# Nanobody recognition of archaeal ribonuclease P protein component 1

The target was ribonuclease P protein component 1 from a Euryarchaeota archaeon, a subunit of the enzyme that matures the 5′ ends of transfer RNAs.

Target sequence: MSDYEIYGSNYIGNTATVSRTSNPLNLGIEGKIVDETKNMFTLQTESREVKIPKRGTQFIIVLGGKEVTVSGDDIQYTVQDRMKNTGKIVKSKIKERKR

Starting nanobody: QVQLVESGGGLVQPGGSLRLSCAASGFTVSTYNLAWFRQAPGKEREGVSWLKARDGRTTYVDSVKDRFTISRHNANNTVYLQMNMLKPEDTAIYYCAASAGRYGFGSGGGQIYWGQGTQVTVSS

Co-folded model of the target and the binder:
């Protein structure tokens, strides 16, 4: 899956797993993304909805049947703004990988 | 009295392999969501791999994908982490964890059970 597909996708309805976070209460949680704001995902688990900040959090998101690791720091946009800025995000990620 | 006990850690050279074991008591590994976490010195604990109770599907963080394999062996009530092509950045204390729920780790609202950890050191 290309970076353009990863960062240009609507994440709502997809399964996410919190693989790294500074809040130990959220670590490891698996749920379905039911809302996305500039700063937060809301994950639906079996028992409740959990609001999880993007900043400082790493997610594994299932997109098109594939698991992809996404840093919340890279996607601190509304859905609309992230889609408008996908090319900018991808450029930045390519630069990080070349270092 | 739920217990998770990790073993199999140690010192290994880069490129080497280790198999971690996590013996469970007080619950049946086939009915719980299972996961491995790790914590390097001075860093936050991070998830490494997950095994879902309901369907046996596995999830891996990208940094270990295709190198690590989580599995379970129901007859001896044990979960494993096979670690291949080890790198110095894999050096950490590794923790086994388990949680009830049908839809994934942490989803059932119950307590998460943790082992005490086993040290893995990858160094020449």
């Amino acid at each position: 899956m290309s970076d353009y597909e990863i960062y240009g996708s609507n994440y709502i309805g997809n399964t996410a797993t919190v693989s790294r976070t500074s809040n130990p209460l959220n670590l490891g949680i698996e749920g379905k993304i039911v809302d996305e704001t500039k700063n937060m995902f809301t994950l639906q688990t079996e028992s409740r909805e959990v609001k999880i900040p993007k900043r400082g959090t790493q997610f594994i998101i299932v997109l098109g049947g594939k698991e992809v690791t996404v840093s919340g720091d890279d996607i601190q946009y509304t859905v609309q703004d992230r889609m408008k800025n996908t090319g900018k995000i991808v450029k930045s990620k390519i630069k990080e990988r070349k270092r | 009295q739920v217990q998770l006990v990790e073993s199999g850690g140690g010192l290994v050279q880069p490129g080497g392999s280790l198999r971690l074991s996590c013996a469970a008591s007080g619950f049946t590994v086939s009915t719980y969501n299972l996961a491995w976490f790790r914590q390097a010195p001075g860093k936050e604990r991070e998830g490494v791999s997950w095994l879902k109770a309901r369907d046996g599907r596995t999830t891996y963080v990208d940094s270990v994908k295709d190198r690590f394999t989580i599995s379970r062996h129901n007859a001896n009530n044990t979960v494993y982490l096979q670690m291949n092509m080890l790198k110095p950045e894999d050096t950490a204390i590794y923790y086994c964890a388990a949680s009830a729920g049908r839809y994934g780790f942490g989803s059932g609202g119950g307590q998460i059970y943790w082992g005490q950890g086993t040290q893995v050191t990858v160094s020449s």

Numbering runs sequentially along each chain, without an antibody scheme. The site comprised target strand residues Thr17 to Thr21, Gly28 to Glu30, Ile60, Glu67 and Thr69, together with loop residues Ser22, Leu27 and Thr45 to Ser47. The nanobody approached it with its framework and its CDR2 and CDR3 loops. Both chains have a Glu46.

All structures and changes in binding came from computation, not experiment. Each round tested a substitution in the working design, the best sequence found up to then.

## Round 1: T58Y

T58Y was predicted to be strongly deleterious. Thr58, in CDR2, had only grazed target Glu67, yet the tyrosine variant could not be placed reliably on the target. So slight a contact did not explain the loss, although the ring may have disturbed neighbouring Thr59, which hydrogen-bonded to that glutamate.

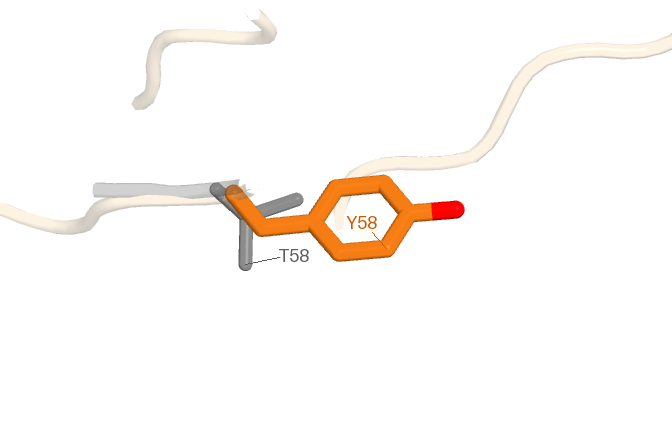
T58Y on the earlier pose, with the old side chain gray, the new one orange and no target residue (blue in these close-ups) near enough to draw. Here and below, any dashes link polar atoms that lie close in one sampled model; the text counts only contacts that most of the models share.

## Round 2: Y103K

The prediction for Y103K was deleterious. Tyr103, in CDR3, had rested against target Glu46, and lysine left the binding mode uncertain. Although a positive charge could in principle pair with glutamate, the broad face of the ring seemed more useful here.

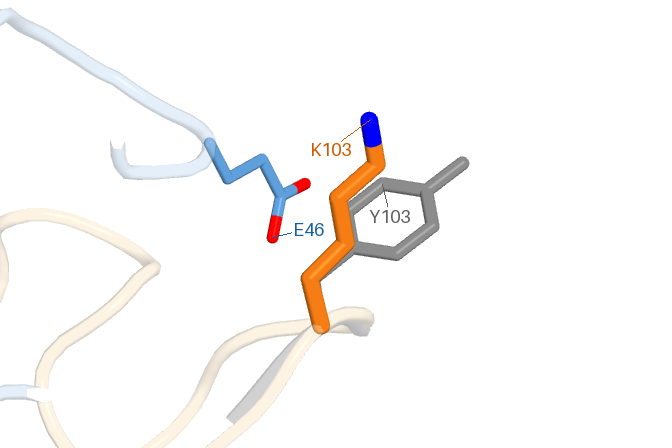
Y103K beside target Glu46.

## Round 3: S107R

For S107R, a strongly deleterious effect was predicted. Ser107, in CDR3, had packed against target Thr45 and hydrogen-bonded to Glu46 and Ser47, largely through its backbone. No dependable complex emerged with arginine. Backbone bonding requires a close approach, which a long side chain probably obstructed.

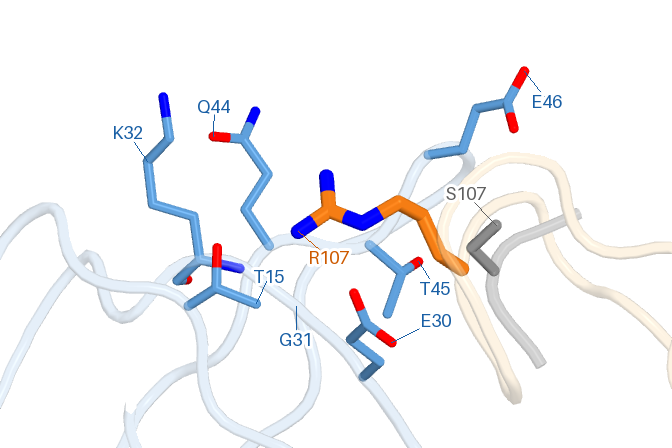
S107R near target Glu30, Thr45 and Glu46.

## Round 4: G108R

G108R was predicted to be deleterious. Gly108 had lain at the fringe of target Glu46 and Ser47, whereas arginine reached target Val50. Elsewhere, binder Lys52 gained a salt bridge to target Glu30, binder Asp62 packed against Val68, and binder Lys65 bonded to the backbone of Glu67.

However, binder Phe37 and Trp50 both lost their packing on target Gly28, and Trp50 also lost its hydrogen bond there. The larger residue appeared to shift the nanobody, exchanging a close central fit for less valuable contacts.

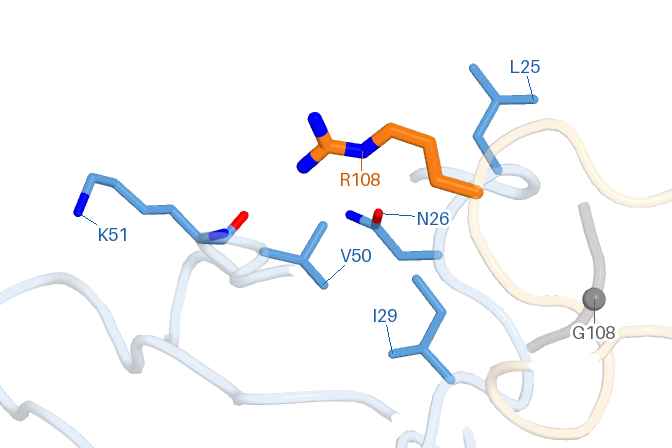
G108R near target Ile29, Val50 and Lys51, with the old binder laid onto the new pose.

## Round 5: S107L

S107L came out as strongly deleterious in the prediction. Serine's contacts with the target's Thr45 to Ser47 loop gave way to an unresolved binding mode. Leucine is uncharged but fared as poorly as arginine, which pointed to bulk as the shared problem.

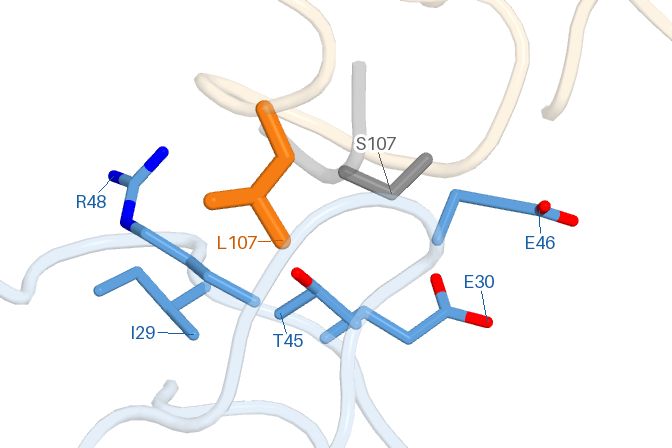
S107L near target Ile29, Thr45 and Glu46.

## Round 6: G101L

A strongly deleterious change was predicted for G101L. Gly101 had made only glancing contact with target Glu46, and the leucine variant found no convincing placement. Glycine permits backbone angles that other residues resist, so its value may have lain in shaping CDR3.

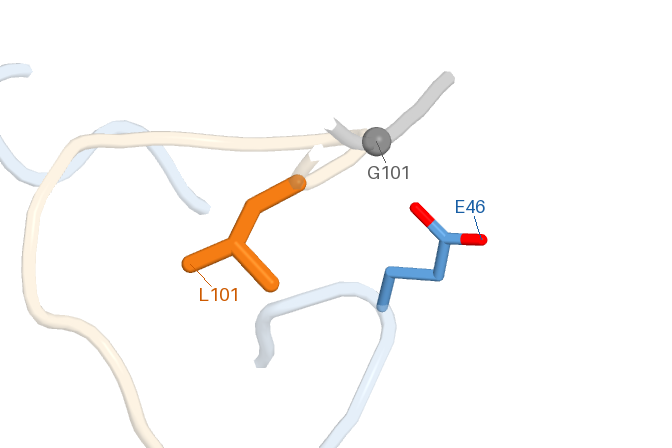
G101L on the earlier pose, beside target Glu46.

## Round 7: G104K

G104K was predicted to be highly deleterious. Gly104 had just brushed target Glu30. Lysine offered that glutamate a complementary charge, but no trustworthy complex resulted. The loop perhaps needed glycine's compactness or flexibility to present the adjacent Tyr103 and Phe105.

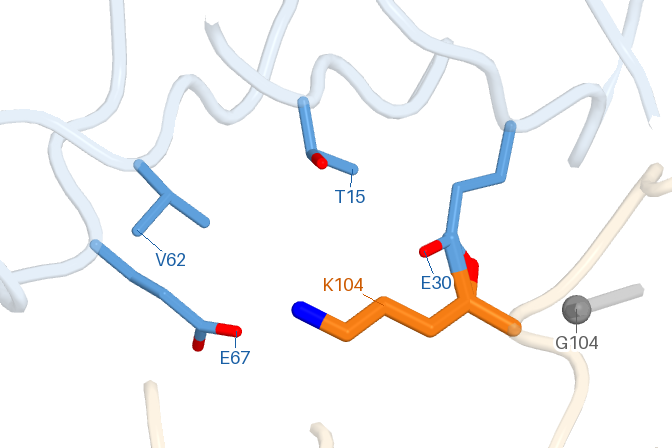
G104K near target Thr15, Glu30 and Glu67.

## Round 8: F105D

The computed effect of F105D was strongly deleterious. Phe105 had packed against target Gly28 and Glu30 while its backbone hydrogen-bonded to Glu30. With aspartate, no clear binding mode remained. The likely cost was the loss of a ring covering the exposed strand at Gly28, perhaps compounded by repulsion from Glu30.

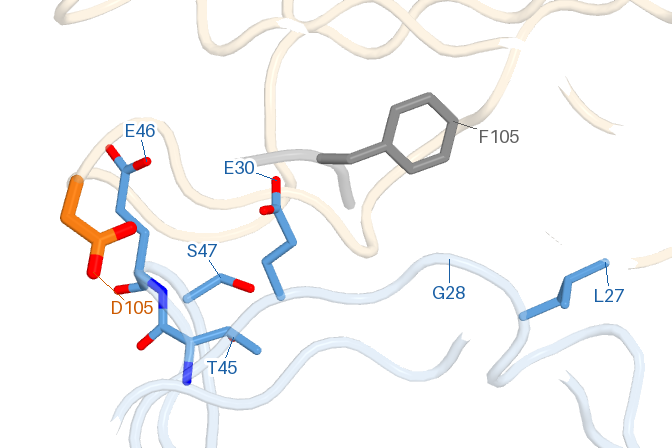
F105D on the earlier pose, near target Gly28, Glu30 and Glu46.

## Round 9: W50M

W50M was predicted to be severely deleterious. Trp50, in CDR2, had spanned target Thr17, Ser19, Gly28, Glu30 and Ile60 and hydrogen-bonded to the Gly28 backbone. The methionine variant could not be positioned with confidence. Methionine is hydrophobic too, but it lacks the indole's rigid face and NH donor, either of which may have mattered.

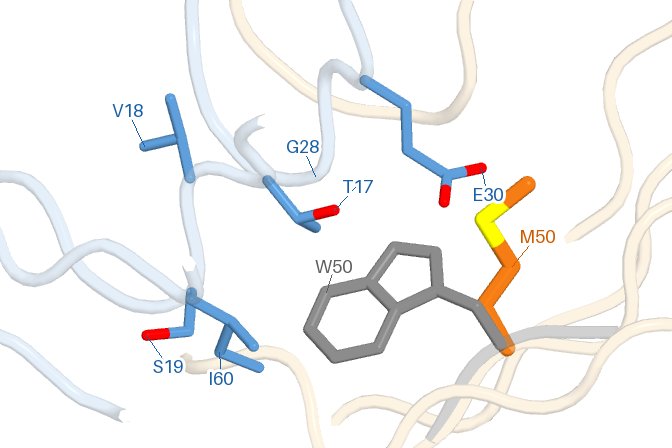
W50M on the earlier pose, near target Thr17, Ser19, Gly28 and Ile60.

## Round 10: G104F

For G104F, the prediction was strongly deleterious. Glycine's marginal contact with target Glu30 was not replaced by any credible interface. Since an aromatic ring and a flexible cation had both fared badly, position 104 seemed to favor having no side chain.

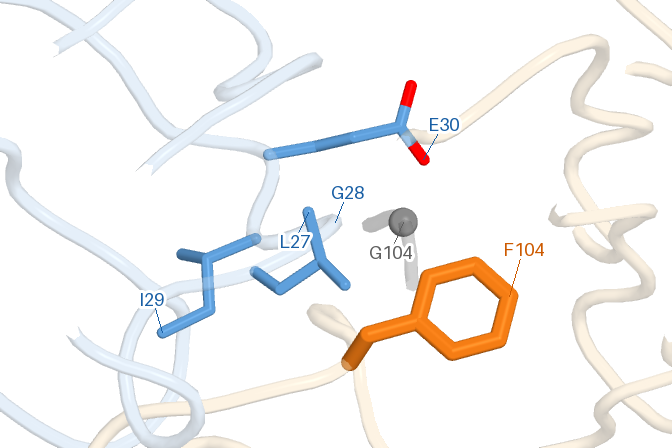
G104F on the earlier pose, near target Leu27 to Glu30.

## Round 11: F105H

F105H was predicted to be strongly deleterious. Histidine kept a flat ring where phenylalanine had met target Gly28 and Glu30, yet the complex was poorly defined. Aromaticity alone appeared insufficient, as the imidazole is smaller and more polar.

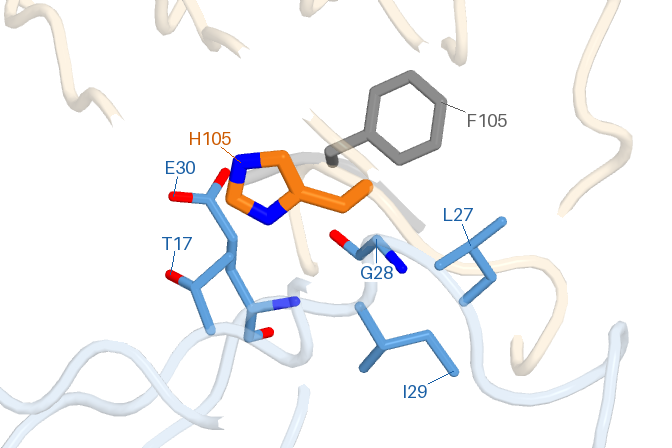
F105H on the earlier pose, near target Leu27, Gly28 and Glu30.

## Round 12: S107F

A highly deleterious outcome was predicted for S107F. Where serine had nestled against target Thr45 to Ser47, phenylalanine yielded no reliable arrangement. Charged, aliphatic and aromatic replacements had now behaved alike, strengthening the inference that space was limited.

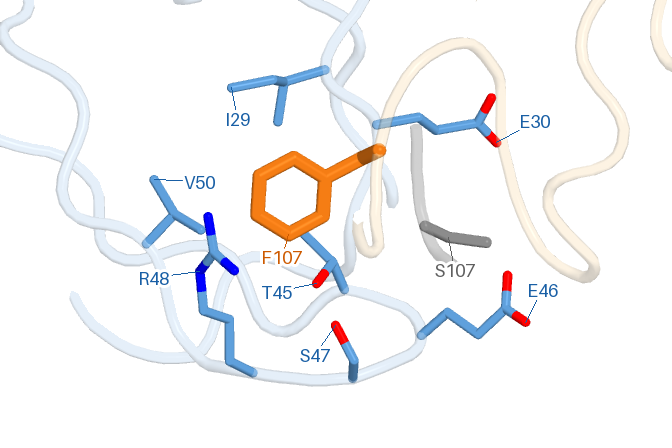
S107F near target Thr45, Glu46 and Ser47.

## Round 13: F105K

F105K registered as strongly deleterious in the prediction. Lysine might have paired with target Glu30, against which the ring had packed, but the nanobody's placement became indeterminate. Taken with aspartate and histidine, this suggested a need for broad nonpolar surface that neither charge could supply.

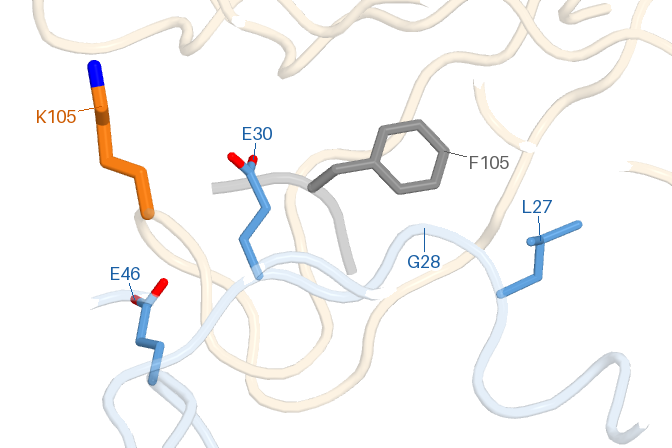
F105K on the earlier pose, near target Gly28, Glu30 and Glu46.

## Round 14: R102L

R102L was predicted to be beneficial. Arg102, in CDR3, had hydrogen-bonded to target Glu46 through its backbone, without forming a salt bridge. Leucine preserved that bond and packed against the glutamate, while binder Tyr103 gained its own backbone hydrogen bond to it. A compact nonpolar side chain may have let the loop settle more closely. The variant became the working design.

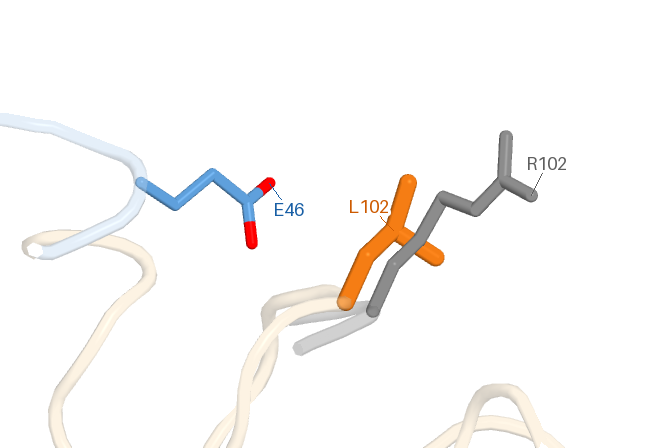
R102L beside target Glu46.

## Round 15: L102Y

L102Y was predicted to be deleterious. Tyrosine retained the backbone bond to target Glu46 but lost leucine's packing. Binder Ser107 gained contact with target Thr45 while giving up its backbone-to-backbone bond with Ser47. The larger ring probably seated the loop less well, and Leu102 was kept.

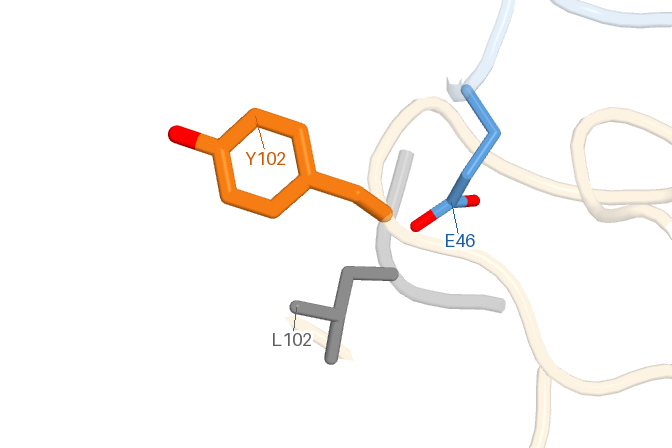
L102Y beside target Glu46.

## Round 16: G108E

The predicted effect of G108E was strongly deleterious. Gly108 had lightly touched target Glu46 and Ser47, and glutamate left no well-supported complex. As arginine had also been unfavorable, added bulk or lost flexibility was a plausible common cause. Repulsion from target Glu46 could explain the greater penalty here.

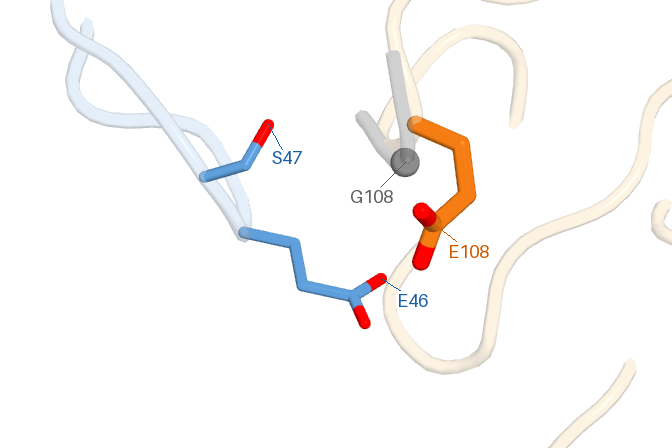
G108E near target Glu46 and Ser47.

## Round 17: S107G

S107G was predicted to be beneficial. Serine's hydrogen bonds to target Glu46 disappeared, but the glycine backbone maintained the bonding to Ser47 and added a bond to Thr45. Elsewhere, binder Asp62 lost its packing on target Thr69. The serine hydroxyl was thus dispensable, and removing the side chain may have eased the fit that larger residues had obstructed. Gly107 joined Leu102 in the working design.

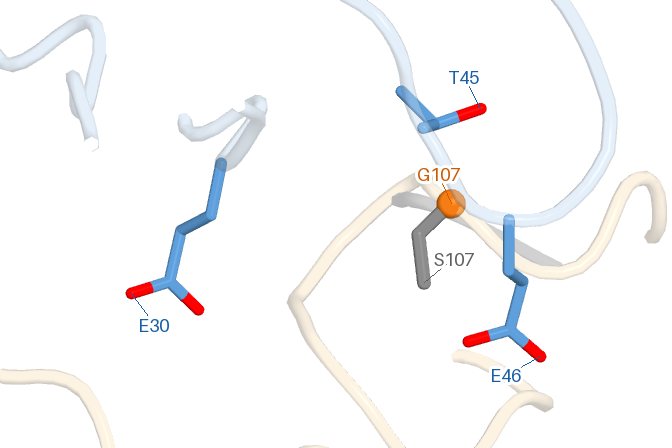
S107G near target Glu30, Thr45 and Glu46.

## Round 18: W50R

W50R was predicted to be strongly deleterious. Arginine offered hydrogen-bond donors and a charge complementary to target Glu30, but tryptophan's broad contact around Gly28 gave way to an uncertain binding mode. As with methionine, a flexible chain seemed unable to replace the indole. The working design kept Trp50.

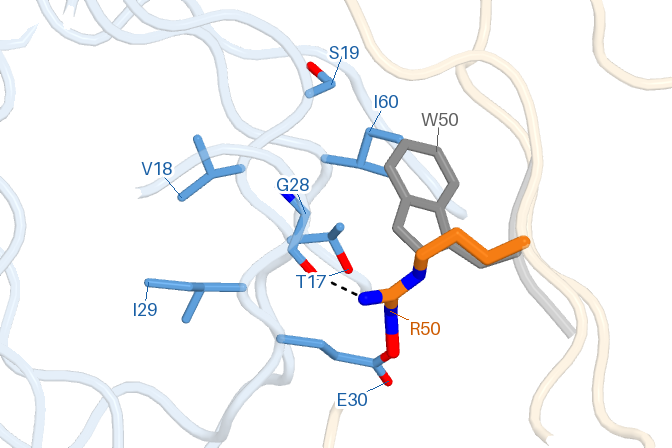
W50R near target Thr17, Ser19, Gly28, Glu30 and Ile60.

## The resulting design

The best design carried R102L+S107G. Its predicted binding was far better than that of the starting nanobody, although the modelled interface was only moderately confident.

Final nanobody: QVQLVESGGGLVQPGGSLRLSCAASGFTVSTYNLAWFRQAPGKEREGVSWLKARDGRTTYVDSVKDRFTISRHNANNTVYLQMNMLKPEDTAIYYCAASAGLYGFGGGGGQIYWGQGTQVTVSS

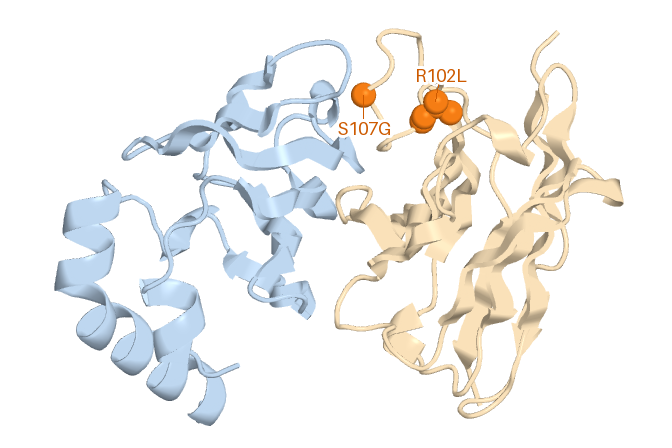
The final complex, with the target pale blue, the binder pale orange and the changed side chains as orange spheres.

## What the target wanted from a binder

The predictions favored large, flat side chains over the target strand around Gly28 and Glu30, with tryptophan at binder position 50 and phenylalanine at 105. At the target's Thr45 to Ser47 loop, they favored backbone hydrogen bonding from positions 102, 103 and 107. Tyrosine was preferred at 103, glycine at 107 and leucine at 102, although leucine's packing on target Glu46 did not persist in the final model.

Untested positions completed the modelled interface. Binder Phe37 and Arg45 packed against target Leu27, binder Glu46 met target Arg20, and binder Gly47 paired with the Ser19 backbone. Binder Lys52 formed a salt bridge with target Glu30, binder Thr59 and Lys65 bonded to target Glu67, and binder Asp62 bonded to target Thr69.

The predictions argued against enlarging binder positions 58 and 107, replacing the glycines at 101, 104 and 108, or introducing positive charge merely because a target glutamate lay nearby. They favored retaining the aromatic contacts and keeping CDR3 compact enough for its backbone to reach the target.